Biochemist: The target is a GNAT family N-acetyltransferase: MLRDHWPIFGLTISPQPGLELRLPLEEEIAELAAVAGRGVHRPGERPFLTPWTEGSADERAKYVLQGHWERLAEWTTDDWRLGLGVFEQGRPLGVVNLRATDFRVVREVSTSSWLGLEHQGRGLGTAARTGVLALAFDHLGAESARTEVFPDNHASQGVSRRIGYEPDGISRDARDGQVLVSDRLRLTRERWQGRPRPAVEVSGLDACRSMFGL

The starting design is a 91-residue minibinder: MELTERERRHFEAAAGLLSAREVAFLYRRFGEHFYVDLSSDGERVTVDWWDEEAGIWREAQVSRRRFRRLLRRLLRAAPDDDLRIIREVLS

A model of the two together, with the target as the first chain:
């Protein structure tokens, strides 16, 4: 069993009935790659700093496959990227990420996500991000979460605002030789605890807790 | 009427859709349990609300017209009717 050697394969997060966040298995990552191939945003939008969506459907699919394997292969207790498939009744919809560097000391995570365009507009992106934040704040002992969003990415700005993220400055990055400015958003443990949120079920964490450096 | 910074920020994505009075009303009635985003083209409205009966956040995307109908009904209703009205109009 994969989880005998990589216990995170036993980790499951359920932010609401019928929705499950977990590492995809081989056939499931292929299905997620196909979802990305069909599109994750409207044509003409550039919502990602790394422009992984701007090639062909096949190039997007390969990016998703390689990203999945890269996150597993590069995992260390001091630098980890948890990339979970978002599944609705077993159907793959997208990916939600939780990342940290030196988490044991810093107690800060960052989030990112994408859903196939056909799966957007139903609150599932908000639910998926809420799920990994519940893992981070309520189970791993995070003190802070951050995310970065372009000012014109209104969908992601909306998701972040609804979760409770607040402005925390800006970041400057390079893309294609040009500066891009992002809004930096932060969610504190105190604010997370003071807001209504669904009862998020987390199972399988005890077996993999040490892999997060805890 | 003077809005707090938090009220303004909470509904800033609905600029062009809500008056200051409507922002104050929604914030007083729902606090941070209700969100409204107007699309960049001005034609679609995304509404997110805490469904306390189900214990989850719900989301709907509706026309400006349907959202204005929701708001008109909420302005006339007692708070006890809010969730029923939201479900009725946004379903």
């Amino acid at each position: 069993m994969l989880r005998d050697h990589w216990p995170i394969f036993g980790l499951t997060i359920s932010p609401q009935p019928g929705l499950e966040l977990r590492l995809p298995l081989e056939e499931e990552i292929a299905e997620l790659a196909a979802v990305a191939g069909r599109g994750v945003h409207r044509p003409g939008e550039r919502p990602f700093l790394t422009p992984w969506t701007e090639g062909s459907a096949d190039e997007r699919a390969k990016y998703v496959l390689q990203g999945h394997w890269e996150r597993l292969a590069e995992w260390t207790t001091d630098d980890w990227r948890l990339g979970l498939g978002v599944f609705e009744q077993g159907r793959p919809l997208g990916v939600v990420n939780l990342r940290a560097t030196d988490f044991r000391v810093v107690r800060e995570v960052s989030t990112s996500s994408w859903l196939g365009l056909e799966h957007q507009g139903r609150g599932l992106g908000t639910a998926a991000r809420t799920g990994v934040l519940a893992l981070a704040f309520d189970h791993l002992g995070a003190e802070s979460a951050r995310t970065e969003v372009f000012p014109d990415n209104h969908a992601s700005q909306g998701v972040s605002r609804r979760i409770g993220y607040e402005p925390d400055g800006i970041s400057r990055d390079a893309r294609d030789g040009q500066v891009l400015v992002s809004d930096r958003l932060r969610l504190t443990r105190e604010r997370w605890q003071g807001r209504p949120r669904p009862a998020v079920e987390v199972s399988g964490l005890d077996a993999c807790r040490s892999m997060f450096g805890l | 009427m003077e809005l707090t910074e938090r009220e303004r920020r909470h509904f800033e994505a609905a600029a062009g859709l809500l008056s200051a009075r409507e922002v104050a009303f929604l914030y007083r009635r729902f606090g941070e349990h209700f969100y409204v985003d107007l699309s960049s083209d001005g034609e679609r409205v995304t509404v997110d609300w805490w469904d306390e009966e189900a214990g989850i956040w719900r989301e709907a995307q509706v026309s400006r017209r349907r959202f204005r109908r929701l708001l008109r009904r909420l302005l006339r209703a007692a708070p006890d009717d809010d969730l029923r009205i939201i479900r009725e109009v946004l379903s």

Where do they meet?

Structural biologist: At a target surface that includes helical R161, R162 and R191, strand residues E166 and P167, and the R195–P198 loop. Every structure and verdict on binding here is computed, not measured.

Biochemist: The first trial is E32Q/D37E/E59V. Binder E32 forms salt bridges with target R191 and R195, D37 with R161 and R162, and E59 with R162. Does this favour binding or disfavour it?

Structural biologist: It strongly disfavours predicted binding, and no reliable pose emerges. Removing two negative charges and shifting another may spoil the pairing with those arginines.

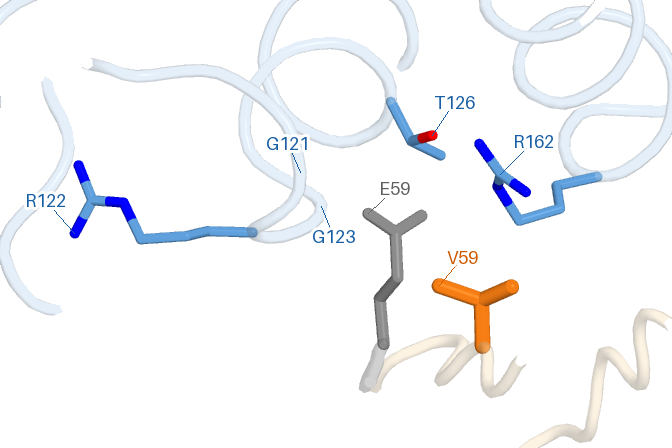
E59V near target R122, G123 and R162, with the old side chain gray, the new orange and target residues blue. These views use one predicted model apiece and draw its polar contacts as dashes; only those that persist from model to model count as bonds in the text.

Biochemist: Binder H33 rests against target P196, and D48 pairs with target R162. How would E32G/H33D/D48K fare?

Structural biologist: Likely far worse than the start. Its placement is uncertain, but lysine at 48 could repel the arginine that aspartate attracts.

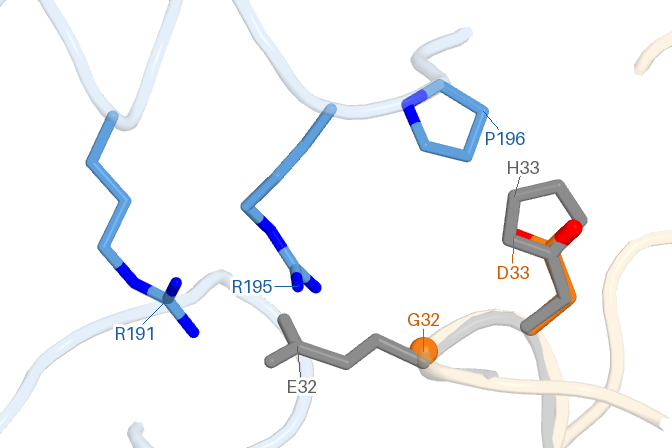
E32G/H33D laid onto the earlier pose, near target R191, R195 and P196.

Biochemist: Say what E32I/Y35E/S40R does. Binder Y35 lies against target R161 and R162, hydrogen-bonding to R195 and the R161 backbone; S40 grazes target H154.

Structural biologist: It greatly loosens the predicted interaction, leaving no dependable pose. Losing the aromatic ring and the E32 salt bridges could both contribute.

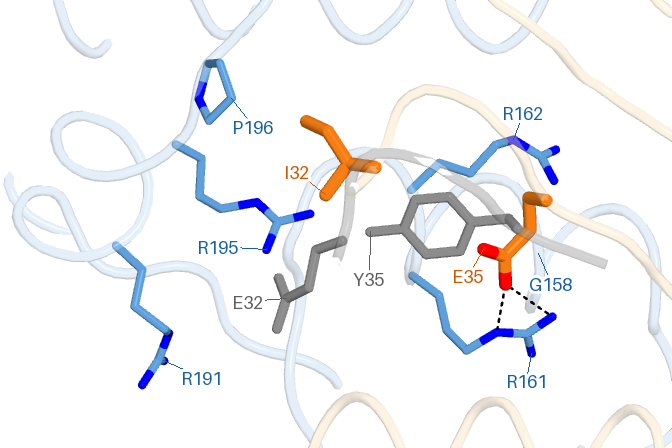
Y35E/E32I near target R161, R162, R191 and R195.

Biochemist: Binder W50 covers target P196, R197 and P198, while I56 brushes target Q16 and P198. Does W50L/I56Q help or hinder?

Structural biologist: It hinders predicted binding badly. The new contacts are unresolved, though leucine probably cannot match tryptophan's broad face against proline rings.

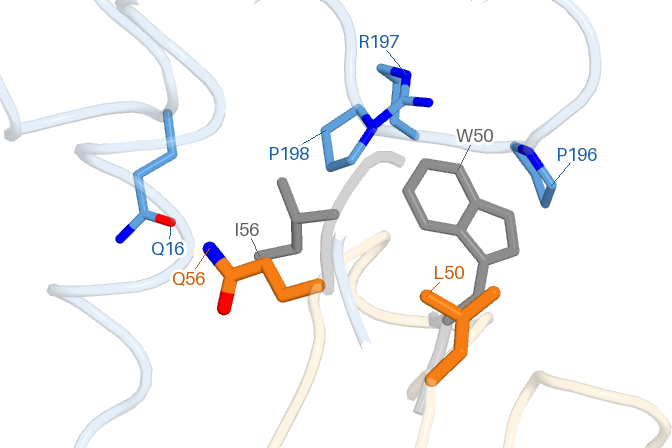
W50L/I56Q near target Q16 and P196–P198.

Biochemist: How would the binder fare with E32D/D37P/D48P, at three acids that pair with target arginines?

Structural biologist: Likely far worse, with no convincing pose. The prolines remove charges and backbone hydrogen-bond donors from two strands, so the sheet itself may suffer.

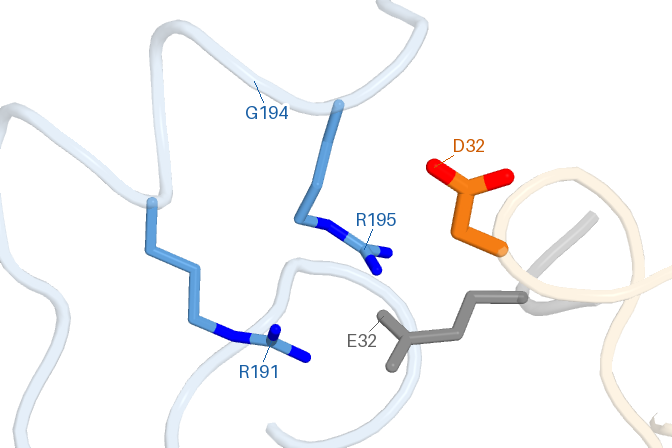
E32D laid onto the earlier pose, near target R191 and R195.

Biochemist: What does R9E/W57Y/A77D do? Binder R9 pairs with target E166 and touches P167, W57 hydrogen-bonds to the target's P196 backbone, and A77 has no steady partner.

Structural biologist: It loosens the predicted interaction. The pose is uncertain, but glutamate at 9 may repel target E166, and tyrosine may miss the backbone bond.

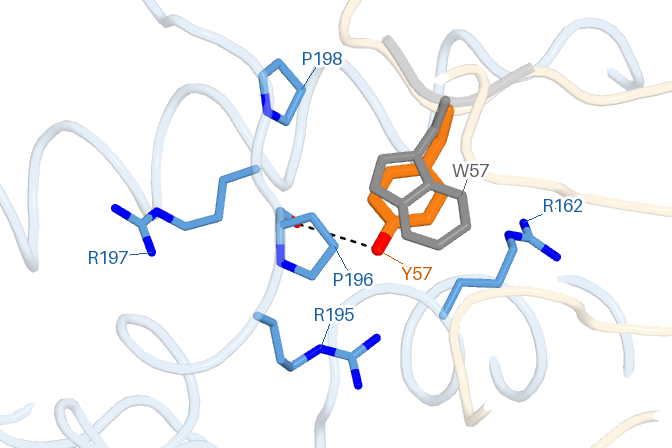
W57Y near target R162 and R195–P198.

Biochemist: Binder R44 sits near the like-charged target R42. E59, besides its salt bridge, hydrogen-bonds to the target's G123 backbone. Does R44A/E59V favour binding?

Structural biologist: Predicted binding is about the same, so the start remains the current lead. A44 has no steady contact, V59 leans on target R122, and binder R9 gains packing against target E166. E59 seems replaceable, unless relief of repulsion at 44 masks its loss.

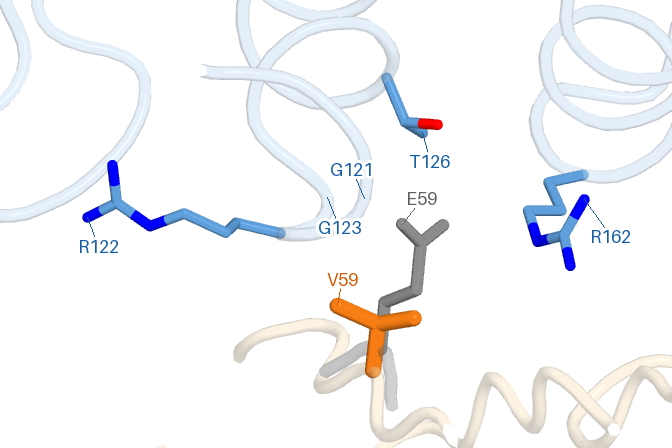
E59V near target R122, G123 and R162.

Biochemist: How would R9E/D48K fare, at the binder's salt bridges to target E166 and R162?

Structural biologist: Likely far worse than the current lead, with no trustworthy pose. Both reversals presumably turn attraction into repulsion.

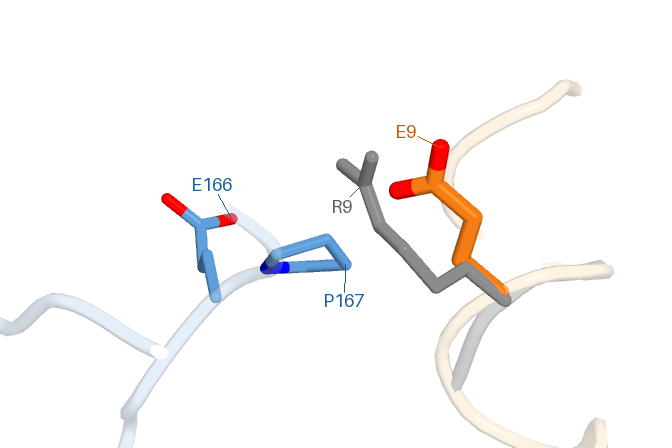
R9E laid onto the earlier pose, near target E166 and P167.

Biochemist: Say what E32D/D37K/S40F does, changing two arginine-paired acids and the serine beside target H154.

Structural biologist: It sharply loosens the modelled interaction, and the binder finds no clear placement. Lysine facing target R161 and R162 is a plausible cause, though it is not isolated.

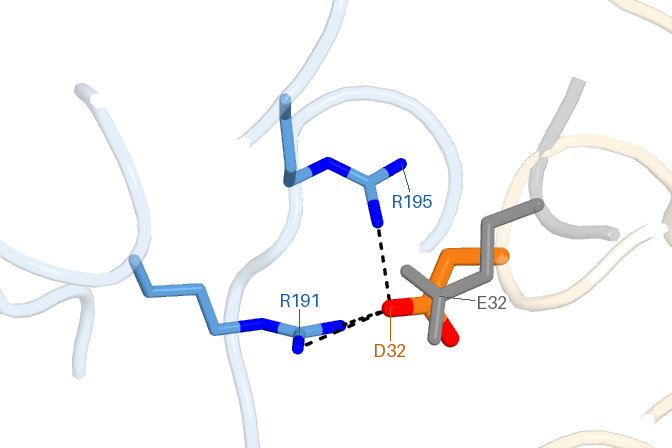
E32D near target R191 and R195.

Biochemist: Does R9W/E32Q/I56P help or hinder? Binder R9 and E32 make salt bridges, while I56 skims target Q16 and P198.

Structural biologist: It hinders predicted binding severely, giving no reliable pose. Neutral side chains cannot keep those bridges, and proline may distort the strand carrying binder W57.

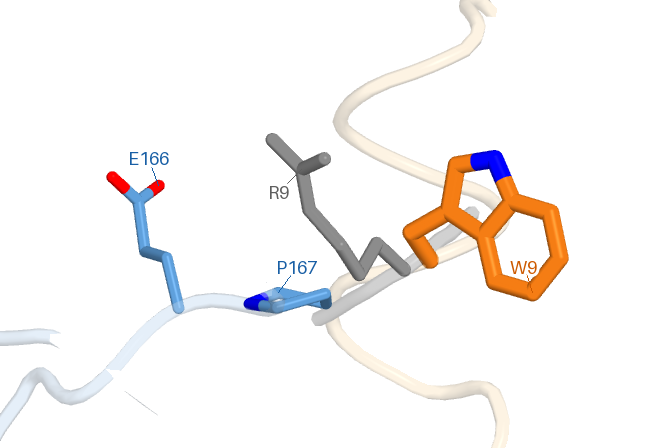
R9W laid onto the earlier pose, near target E166 and P167.

Biochemist: How would H10Q/I56L fare? Binder H10 only just reaches target R161, as I56 does Q16 and P198.

Structural biologist: Likely far better, and it becomes the current lead. Both contacts stay light, with L56 also reaching target P15. Binder V36 gains a backbone hydrogen bond to target R161, while Y35 loses its bond to that residue's backbone. The binder may settle differently, but these contacts hardly explain so large a gain.

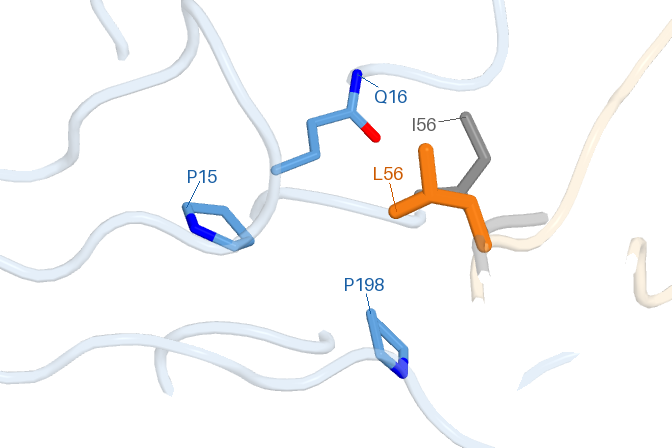
I56L near target P15, Q16 and P198.

Biochemist: What does adding A13G/Y27L/H33R do? Binder A13 grazes target R161, Y27 has no steady partner, and H33 rests on target P196.

Structural biologist: It tightens the predicted interaction, and all three join the current lead. G13 and L27 make no new contacts, R33 only brushes P196, and the V36 bond disappears. However, binder E12 now packs and forms a salt bridge with target R161. A flexible neighbouring glycine might allow that, but no single substitution can be credited.

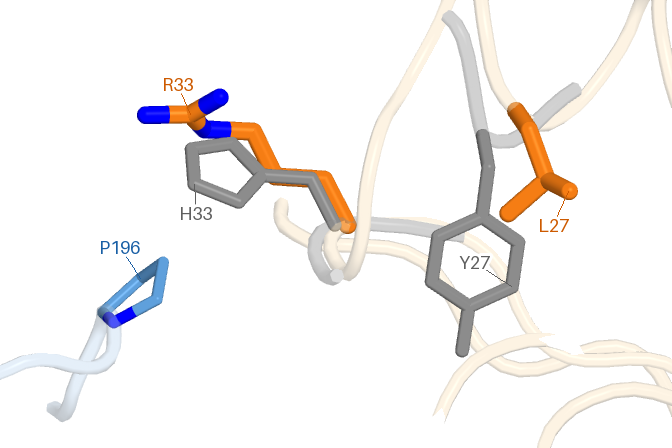
H33R/Y27L with target P196.

Biochemist: Does Q10E/E12R favour binding or disfavour it? Binder Q10 skims target R161, the partner of E12.

Structural biologist: It strongly disfavours predicted binding. E10 grazes target R161 and R191, and R12 pairs with target D183 instead. Binder R6 loses its packing on target R191, and R9 its hold on target R161 and the Y165 backbone. The new bridge apparently cannot repay those losses.

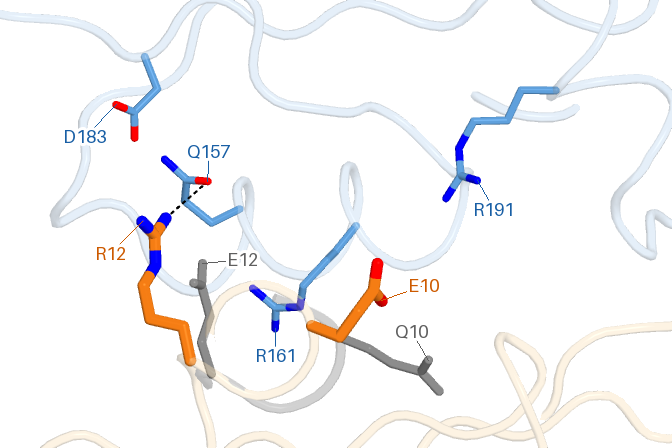
E12R/Q10E near target R161, D183 and R191.

Biochemist: How would E12G/E32D/D48N fare? These binder acids pair with target R161, with R191 and R195, and with R162, respectively.

Structural biologist: Likely far worse than the current lead. G12 loses contact, the shorter D32 keeps only R195, and N48 still lies against R162 but trades its salt bridge for a hydrogen bond. Lost charge pairing probably outweighs binder R33's new packing on target P196.

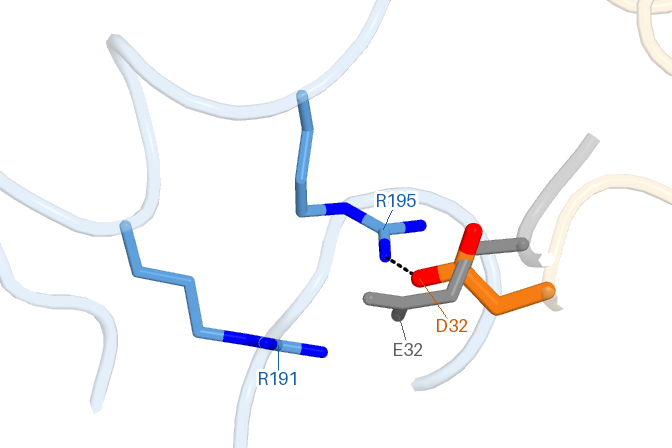
E32D near target R191 and R195.

Biochemist: Say what D37S/L56R does. Binder D37 bridges target R161 and R162, and L56 now rests against target Q16.

Structural biologist: It greatly loosens the predicted interaction. R56 still meets Q16, but S37 has no steady partner. Binder E12 loses packing on target R161 and W57 its bond to P196, although R33 gains packing and Y35 regains its backbone bond. The missing aspartate is a likely cause, and extra positive charge may also hurt.

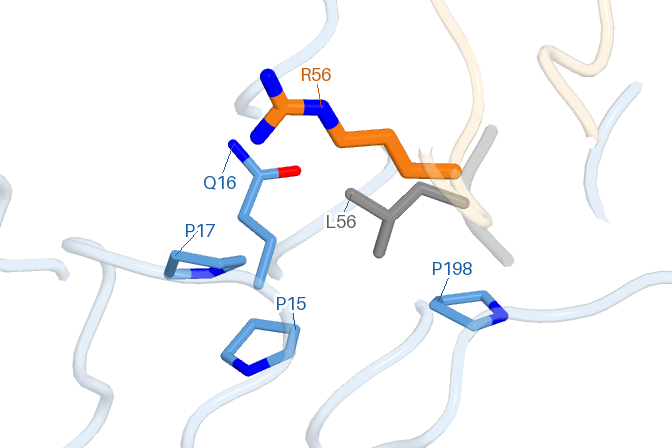
L56R near target P15, Q16, P17 and P198.

Biochemist: Which design comes out best?

Structural biologist: The one carrying H10Q/A13G/Y27L/H33R/I56L, predicted to bind far better than the start, with a confidently modelled interface: MELTERERRQFEGAAGLLSAREVAFLLRRFGERFYVDLSSDGERVTVDWWDEEAGLWREAQVSRRRFRRLLRRLLRAAPDDDLRIIREVLS

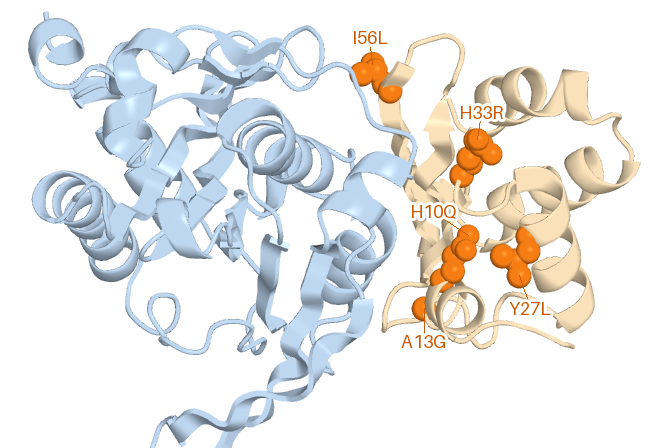
The final complex, target pale blue and binder pale orange, with side chains that differ from the start as orange spheres.

Biochemist: What does this target want from a binder?

Structural biologist: The predictions favour acids facing its arginines: binder E12, D37 and D48 around target R161 and R162, and glutamate at 32, long enough to reach both R191 and R195. They also favour aromatics, with binder Y35 against the arginines and W50 and W57 along the target's proline-rich loop. Binder R6 pairs with target E166, R9 holds target R161, Y165 and P167, and L56 meets target Q16. Binder position 59 seems more tolerant.

They argue against neutralising or reversing those central acids, shrinking the aromatics, replacing R9 or putting proline in the strands. Because the substitutions all come in groups, each preference remains an inference.